# Exploring nanobody mutations against a HIT domain-containing protein

The target is a HIT domain-containing protein from Actinomycetes.

Target sequence: MNPGHLLVIPRAHVADVGTDPVVSAAAMTRAAELAADLPAANVITSKGSAATQTVFHLHIHVVPRADGDGLPLPWTPQHNARTRTPMGDQQ

Starting nanobody, numbered sequentially along the chain: QVQLQESGGGTVQPGGSLKLSCSAAPERNYTLNLMGWFRQAPGQEREFVAGINMRGGSPYYADSVKGRFTISRDNAMNAVYLQMNSVKAEDTAVYYCAAFVFRQESRVYIVDIYWGQGTQVTVSS

All structures and binding outcomes here are predictions, with no measured affinities behind them.

## 1. Candidate I110Y, V111F

What happens if two neighbouring CDR3 residues become aromatic?

Result: The pair is expected to help, and this candidate becomes the incumbent, the best design so far. Position 111 keeps its backbone hydrogen bonds to target I9 and R11. Valine touched helix residues A26, A27 and R30 of the target, whereas phenylalanine spans its strand (V8, I9, P10) and helix (V23, A27), plausibly filling the space between them better. Y110 meets target I9 and R11, as isoleucine did, and binder E105 gains a salt bridge to R11.

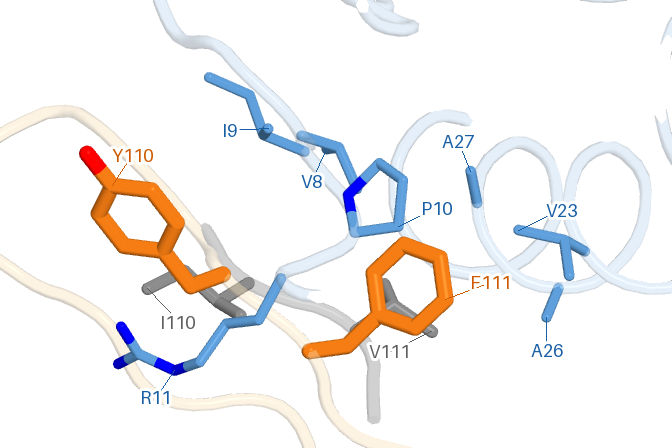
V111F and I110Y near target V8–R11, V23, A26 and A27, with old side chains gray, new ones orange and target residues blue. These views use one predicted model apiece and draw its polar contacts as dashes; the text counts only contacts that most of the models share.

## 2. Candidate Y110E, F111L, I113L

Can CDR3 trade those rings for glutamate and leucine, with another leucine at 113?

Result: Predicted affinity decreases, so the incumbent stays. E110 retains target R11 but loses the greasy I9. L111 keeps its backbone bonds but gives up target V8, P10 and V23, while position 113 loses a marginal contact. Reduced hydrophobic burial may be the cost.

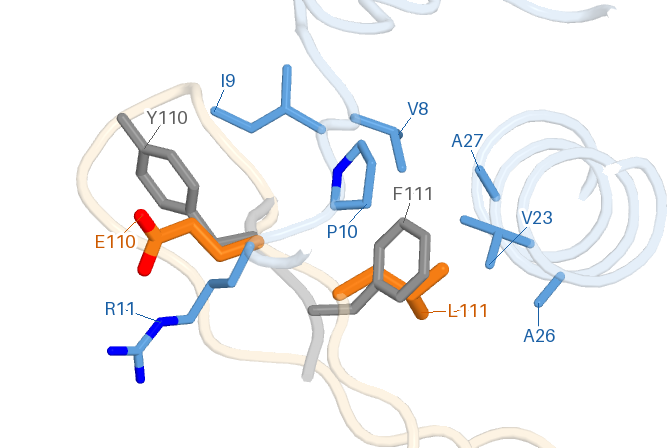
F111L and Y110E beside target V8–R11, V23, A26 and A27.

## 3. Candidate L34D, R55H, F111E

How do acids in CDR1 and CDR3 combine with a histidine in CDR2?

Result: The candidate ranks far lower, and the model cannot place it reliably. Binder L34 had touched target A26 and T29, and binder R55 had paired with target E33. Putting charges where L34 and F111 met mostly nonpolar surface is probably costly.

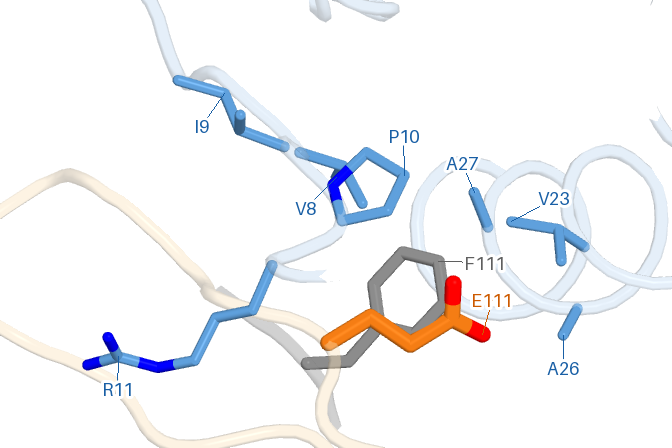
F111E with target V8–R11, V23, A26 and A27.

## 4. Candidate R107S, Y110I

What if CDR3 takes a serine at 107 and returns to isoleucine at 110?

Result: This is predicted to diminish binding sharply. R107 lay against target M1 and L6 and hydrogen-bonded to the backbone of N2 and H5. Serine keeps only the backbone bond to target L7. I110 has the same partners as tyrosine, but the bridge from binder E105 to target R11 disappears. Either mutation could be responsible.

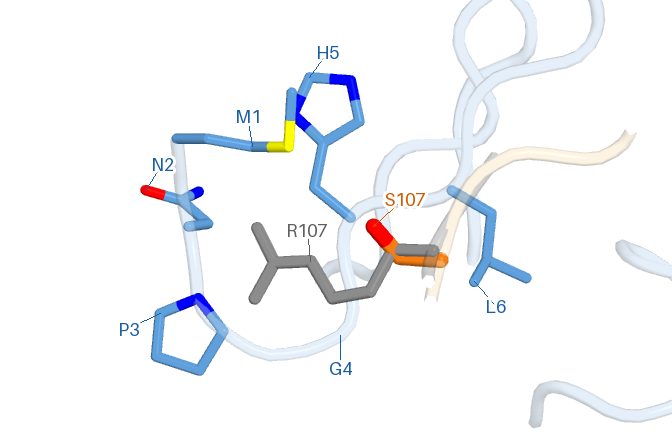
R107S beside target M1–L6.

## 5. Candidate R107W, V108F

How does this stretch of CDR3 respond to two aromatic rings?

Result: It is much less likely to bind, by the model. W107 keeps target M1 and the L7 backbone bond but loses arginine's other hydrogen bonds. F108 touches target L7 and I9 just as valine did, so its bulk brings no new partners.

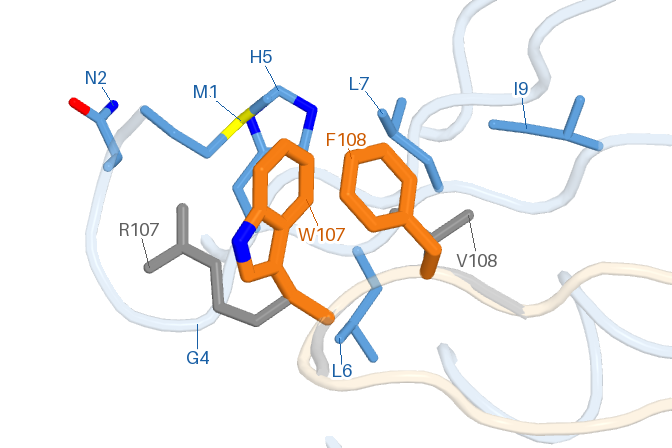
R107W and V108F near target M1, N2, G4–L7 and I9.

## 6. Candidate N53D, R107Q

What follows from an acid in CDR2 and a neutral amide in CDR3?

Result: The combination is expected to hurt. Q107 reproduces arginine's contacts, which directs suspicion toward position 53. There, asparagine hydrogen-bonded to target E33, whereas aspartate sets one negative charge beside another.

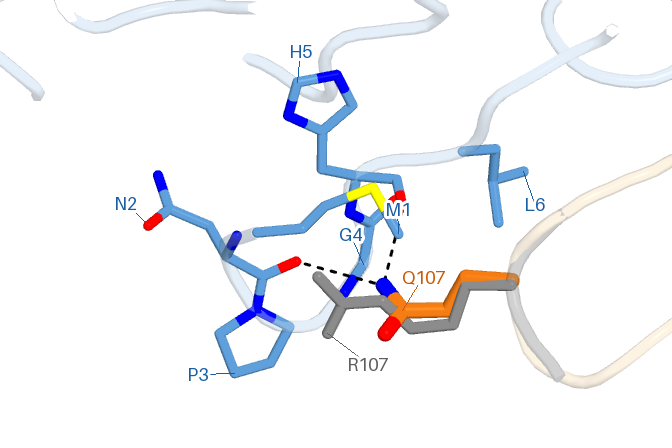
R107Q beside target M1–L6.

## 7. Candidate F102L, R107S

What if two CDR3 side chains shrink together?

Result: Predicted affinity decreases steeply, and no dependable binding arrangement emerges. F102 had reached both target V8 on the strand and R30 on the helix, a span leucine may cover poorly. With R107 also replaced, the cause remains uncertain.

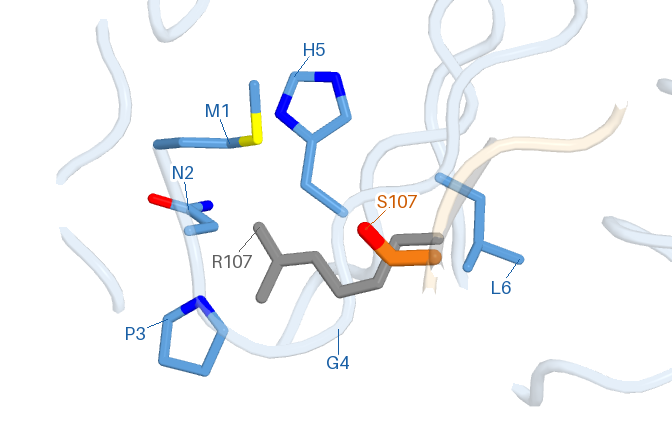
R107S with target M1–L6.

## 8. Candidate F100Y, V108K, F111Q

How do more polar residues fare at three hydrophobic CDR3 positions?

Result: The candidate ranks far lower, with its placement unresolved. F100 had covered target V22 and A26, V108 had met L7 and I9, and F111 had sat between strand and helix. These nonpolar surfaces probably offer little compensation for stripping water from a hydroxyl, an amine or an amide.

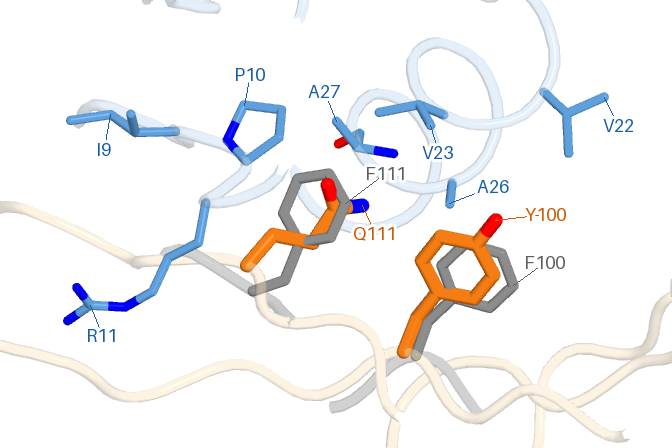
F111Q and F100Y near target I9–R11, V22, V23, A26 and A27.

## 9. Candidate R107G, Y110I

What does glycine at 107 do alongside isoleucine at 110?

Result: These CDR3 mutations are expected to hurt badly, and the modelled complex is too uncertain to interpret. Glycine removes the side chain that reached the target's N-terminus and may loosen the loop. Y110I also appeared in candidate 4, making the loss of tyrosine a shared suspect.

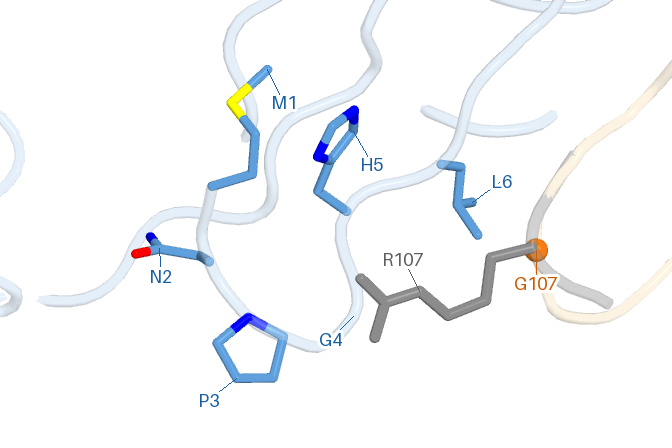
R107G beside target M1–L6.

## 10. Candidate N53S, F102D

What happens with serine in CDR2 and aspartate in place of a CDR3 ring?

Result: The pair is predicted to diminish binding. S53 preserves the hydrogen bond to target E33. D102 forms a salt bridge with target R30 but abandons V8, suggesting that an ion pair here does not repay the lost hydrophobic contact.

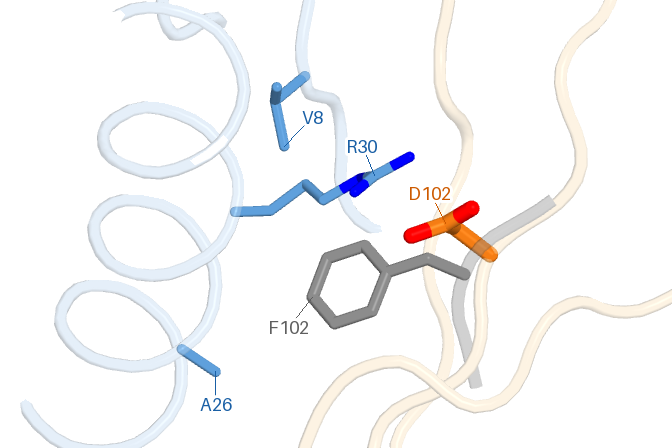
F102D with target V8, A26 and R30.

## 11. Candidate R107S, F111L

How does serine at 107 combine with leucine at 111 in CDR3?

Result: Predicted affinity is about unchanged, and the incumbent remains. S107 loses arginine's side-chain contacts, and L111 keeps target P10 while releasing V8, V23 and A27. Their backbone bonds survive, and binder F102 picks up target A27. The contacts do not fully explain this tolerance, but it casts further suspicion on the position 110 mutations in candidates 2 and 4.

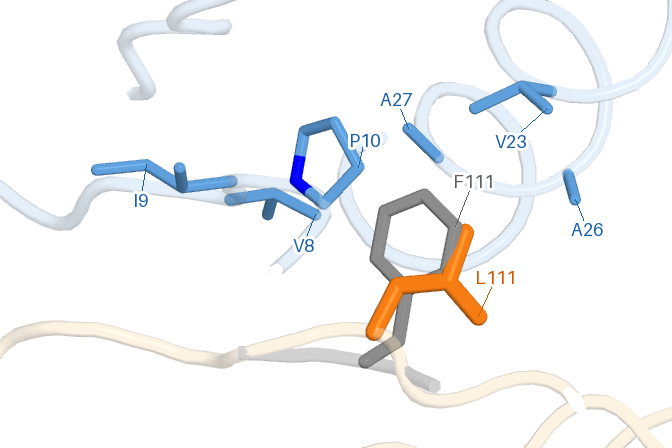
F111L near target V8–P10, V23, A26 and A27.

## 12. Candidate Q104R, Y109E

What if CDR3 gains one positive and one negative charge?

Result: This is predicted to boost binding, and both mutations enter the incumbent. Y109 touched target L6, V8, R30 and L34. Glutamate covers less surface but forms a salt bridge with R30 and keeps the backbone bonds to target L7 and I9. Position 104, previously without a lasting contact, now reaches target L6, although its charge lies near R30. The new bridge and the L6 contact may together outweigh that repulsion.

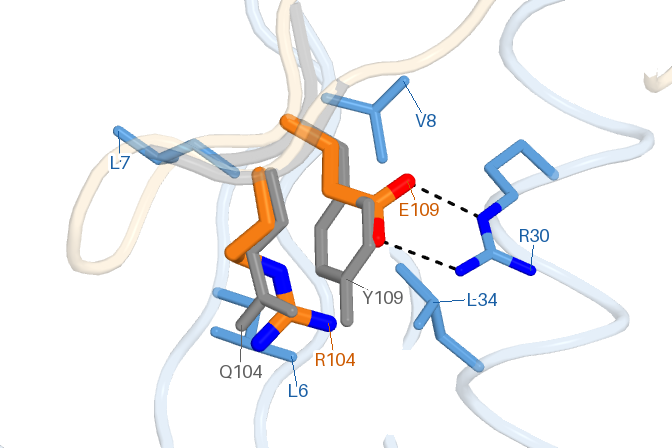
Y109E and Q104R near target L6–V8, R30 and L34.

## 13. Candidate F111Y, D112G

What comes of adding a hydroxyl at 111 and removing the next CDR3 side chain?

Result: The candidate ranks far lower, and the binder shifts on the target. The backbone at 111 now bonds to target L7 instead of I9 and R11. G112 only grazes target H5 and L6, and both D112's and E105's salt bridges to R11 are gone. A poorly accommodated hydroxyl or the missing acid could explain the slip.

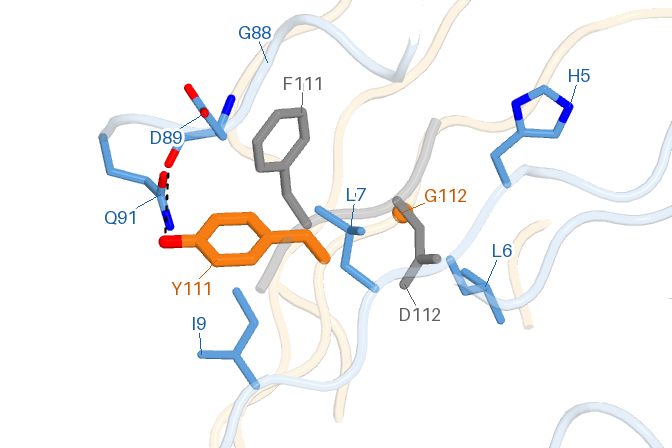
F111Y and D112G, with the old binder laid onto the new pose, near target H5–L7, I9, G88, D89 and Q91.

## 14. Candidate V108L, F111N

How does CDR3 handle a longer hydrophobe at 108 and a small amide at 111?

Result: Predicted affinity decreases greatly. L108 retains valine's partners, target L7 and I9. N111 keeps its backbone bonds but otherwise touches only target A27, probably leaving the hydrophobic space underfilled.

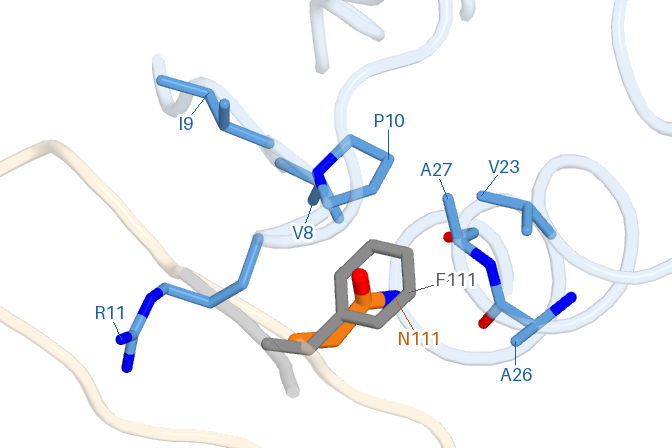
F111N with target V8–R11, V23, A26 and A27.

## 15. Candidate N33V, N53V, R107S

What if CDR1 and CDR2 each swap an asparagine for valine, while CDR3 takes serine at 107?

Result: The candidate is more likely to bind, by the model, and becomes the incumbent. Binder N33 had no persistent contact, and N53 hydrogen-bonded to target E33. Both valines now rest against target T29, plausibly forming a hydrophobic patch around its methyl group. Binder R55 also no longer sits close to the like-charged target R30. S107 loses target H5 but keeps the L7 backbone bond. No mutation can be credited alone.

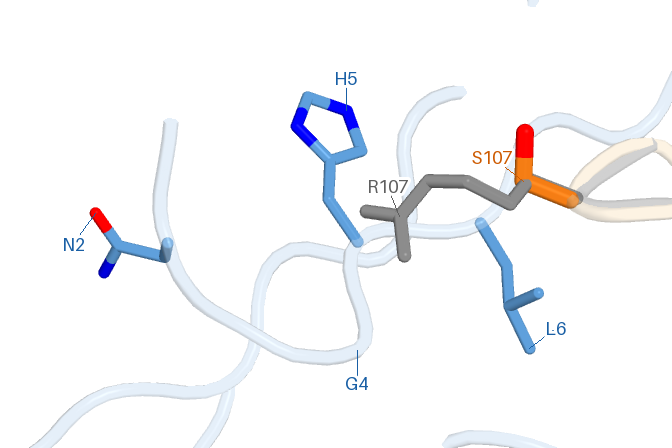
R107S beside target N2 and G4–L6.

## 16. Candidate R104Y, F111V

What happens when CDR3 gains a ring at 104 and returns to valine at 111?

Result: The pair is expected to hurt severely, and the model settles on no trustworthy complex. R104 had touched target L6, while F111 linked the target's strand and helix. Valine's shorter reach is a plausible cause, though Y104 may contribute.

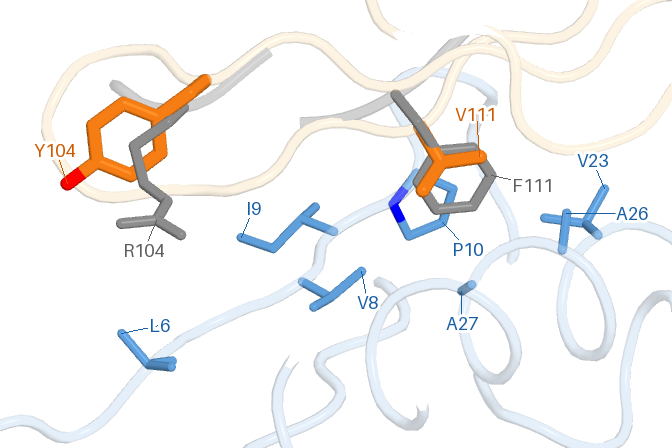
F111V and R104Y near target L6, V8–P10, V23, A26 and A27.

## 17. Candidate V108E, F111D

How do two more acids in CDR3 fare along the target's strand?

Result: The candidate ranks far lower. E108 still meets target L7 and I9, but brings charge to nonpolar neighbours. D111 hydrogen-bonds with target R11 and touches P10, yet loses V8, I9, V23 and A27. Binder L34 and V53 also leave the target helix. The new polar contacts apparently cannot replace this packing.

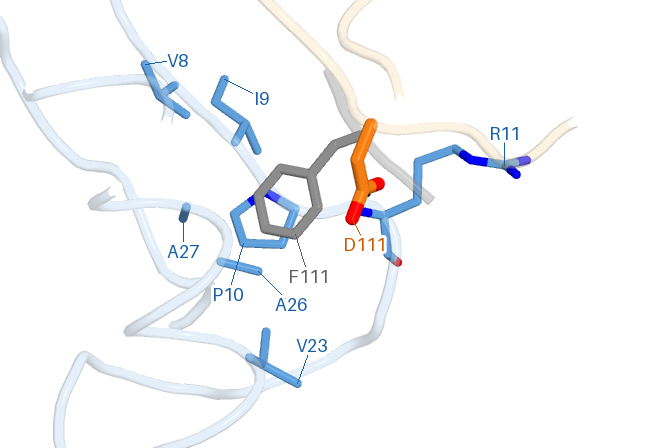
F111D with target V8–R11, V23, A26 and A27.

## 18. Candidate L34R, F102M

What about arginine in CDR1 together with methionine in CDR3?

Result: It is much less likely to bind, by the model, which finds no convincing placement. Binder L34 had covered target A26 and T29, a poor setting for a long charged side chain. Flexible methionine may also substitute poorly for F102 against target V8, A27 and R30.

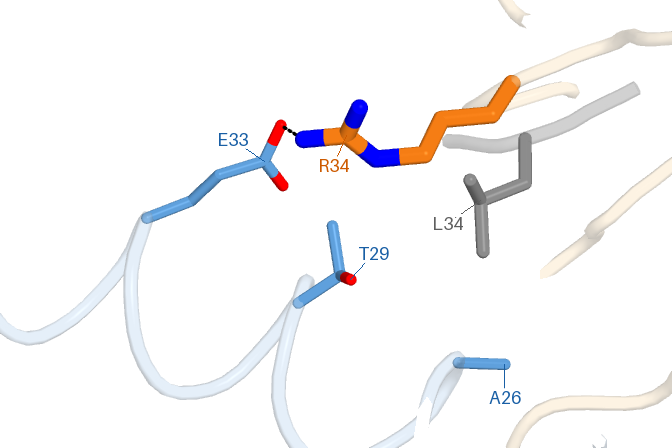
L34R near target A26, T29 and E33.

## What this target wants from a binder

Candidate 15 is the best overall, ranking far higher than the start, with a confidently predicted interface. It carries N33V, N53V, Q104R, R107S, Y109E, I110Y and V111F.

Final sequence: QVQLQESGGGTVQPGGSLKLSCSAAPERNYTLVLMGWFRQAPGQEREFVAGIVMRGGSPYYADSVKGRFTISRDNAMNAVYLQMNSVKAEDTAVYYCAAFVFRRESSVEYFDIYWGQGTQVTVSS

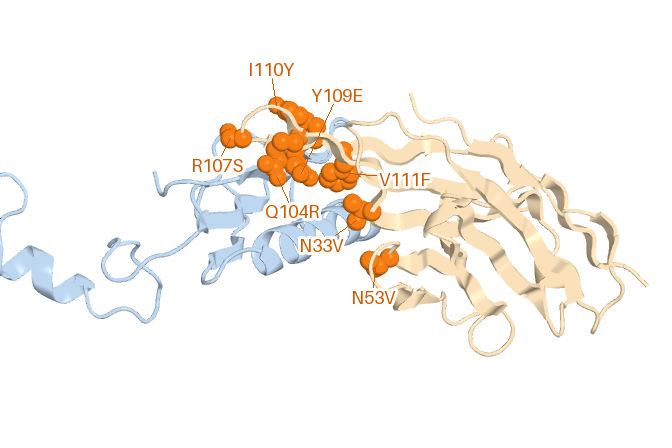
The whole final complex, with the target pale blue, the binder pale orange and side chains that differ from the start as orange spheres.

The predictions favor a CDR3 that pairs with the target's strand, using backbone hydrogen bonds from binder positions 107, 109 and 111 to target L7, I9 and R11. Serine suffices at 107. Alongside this pairing, they favor valine at 108, tyrosine at 110, and phenylalanines at 102 and 111 bridging strand and helix. Leucine at 111 was tolerated in one combination.

On the helix, the preferred binder side chains are hydrophobic: F100 against target V22 and A26, and V33, L34 and V53 around target T29. Acids are favored where they meet the target's arginines, with E109 at R30 and E105 and D112 at R11, while binder R104 covers target L6.

The predictions argue against polar or charged residues at binder positions 34, 108 and 111, replacing the rings at 102 or 110, and placing an acid beside target E33. Because every candidate combines mutations, these preferences for individual positions remain inferences.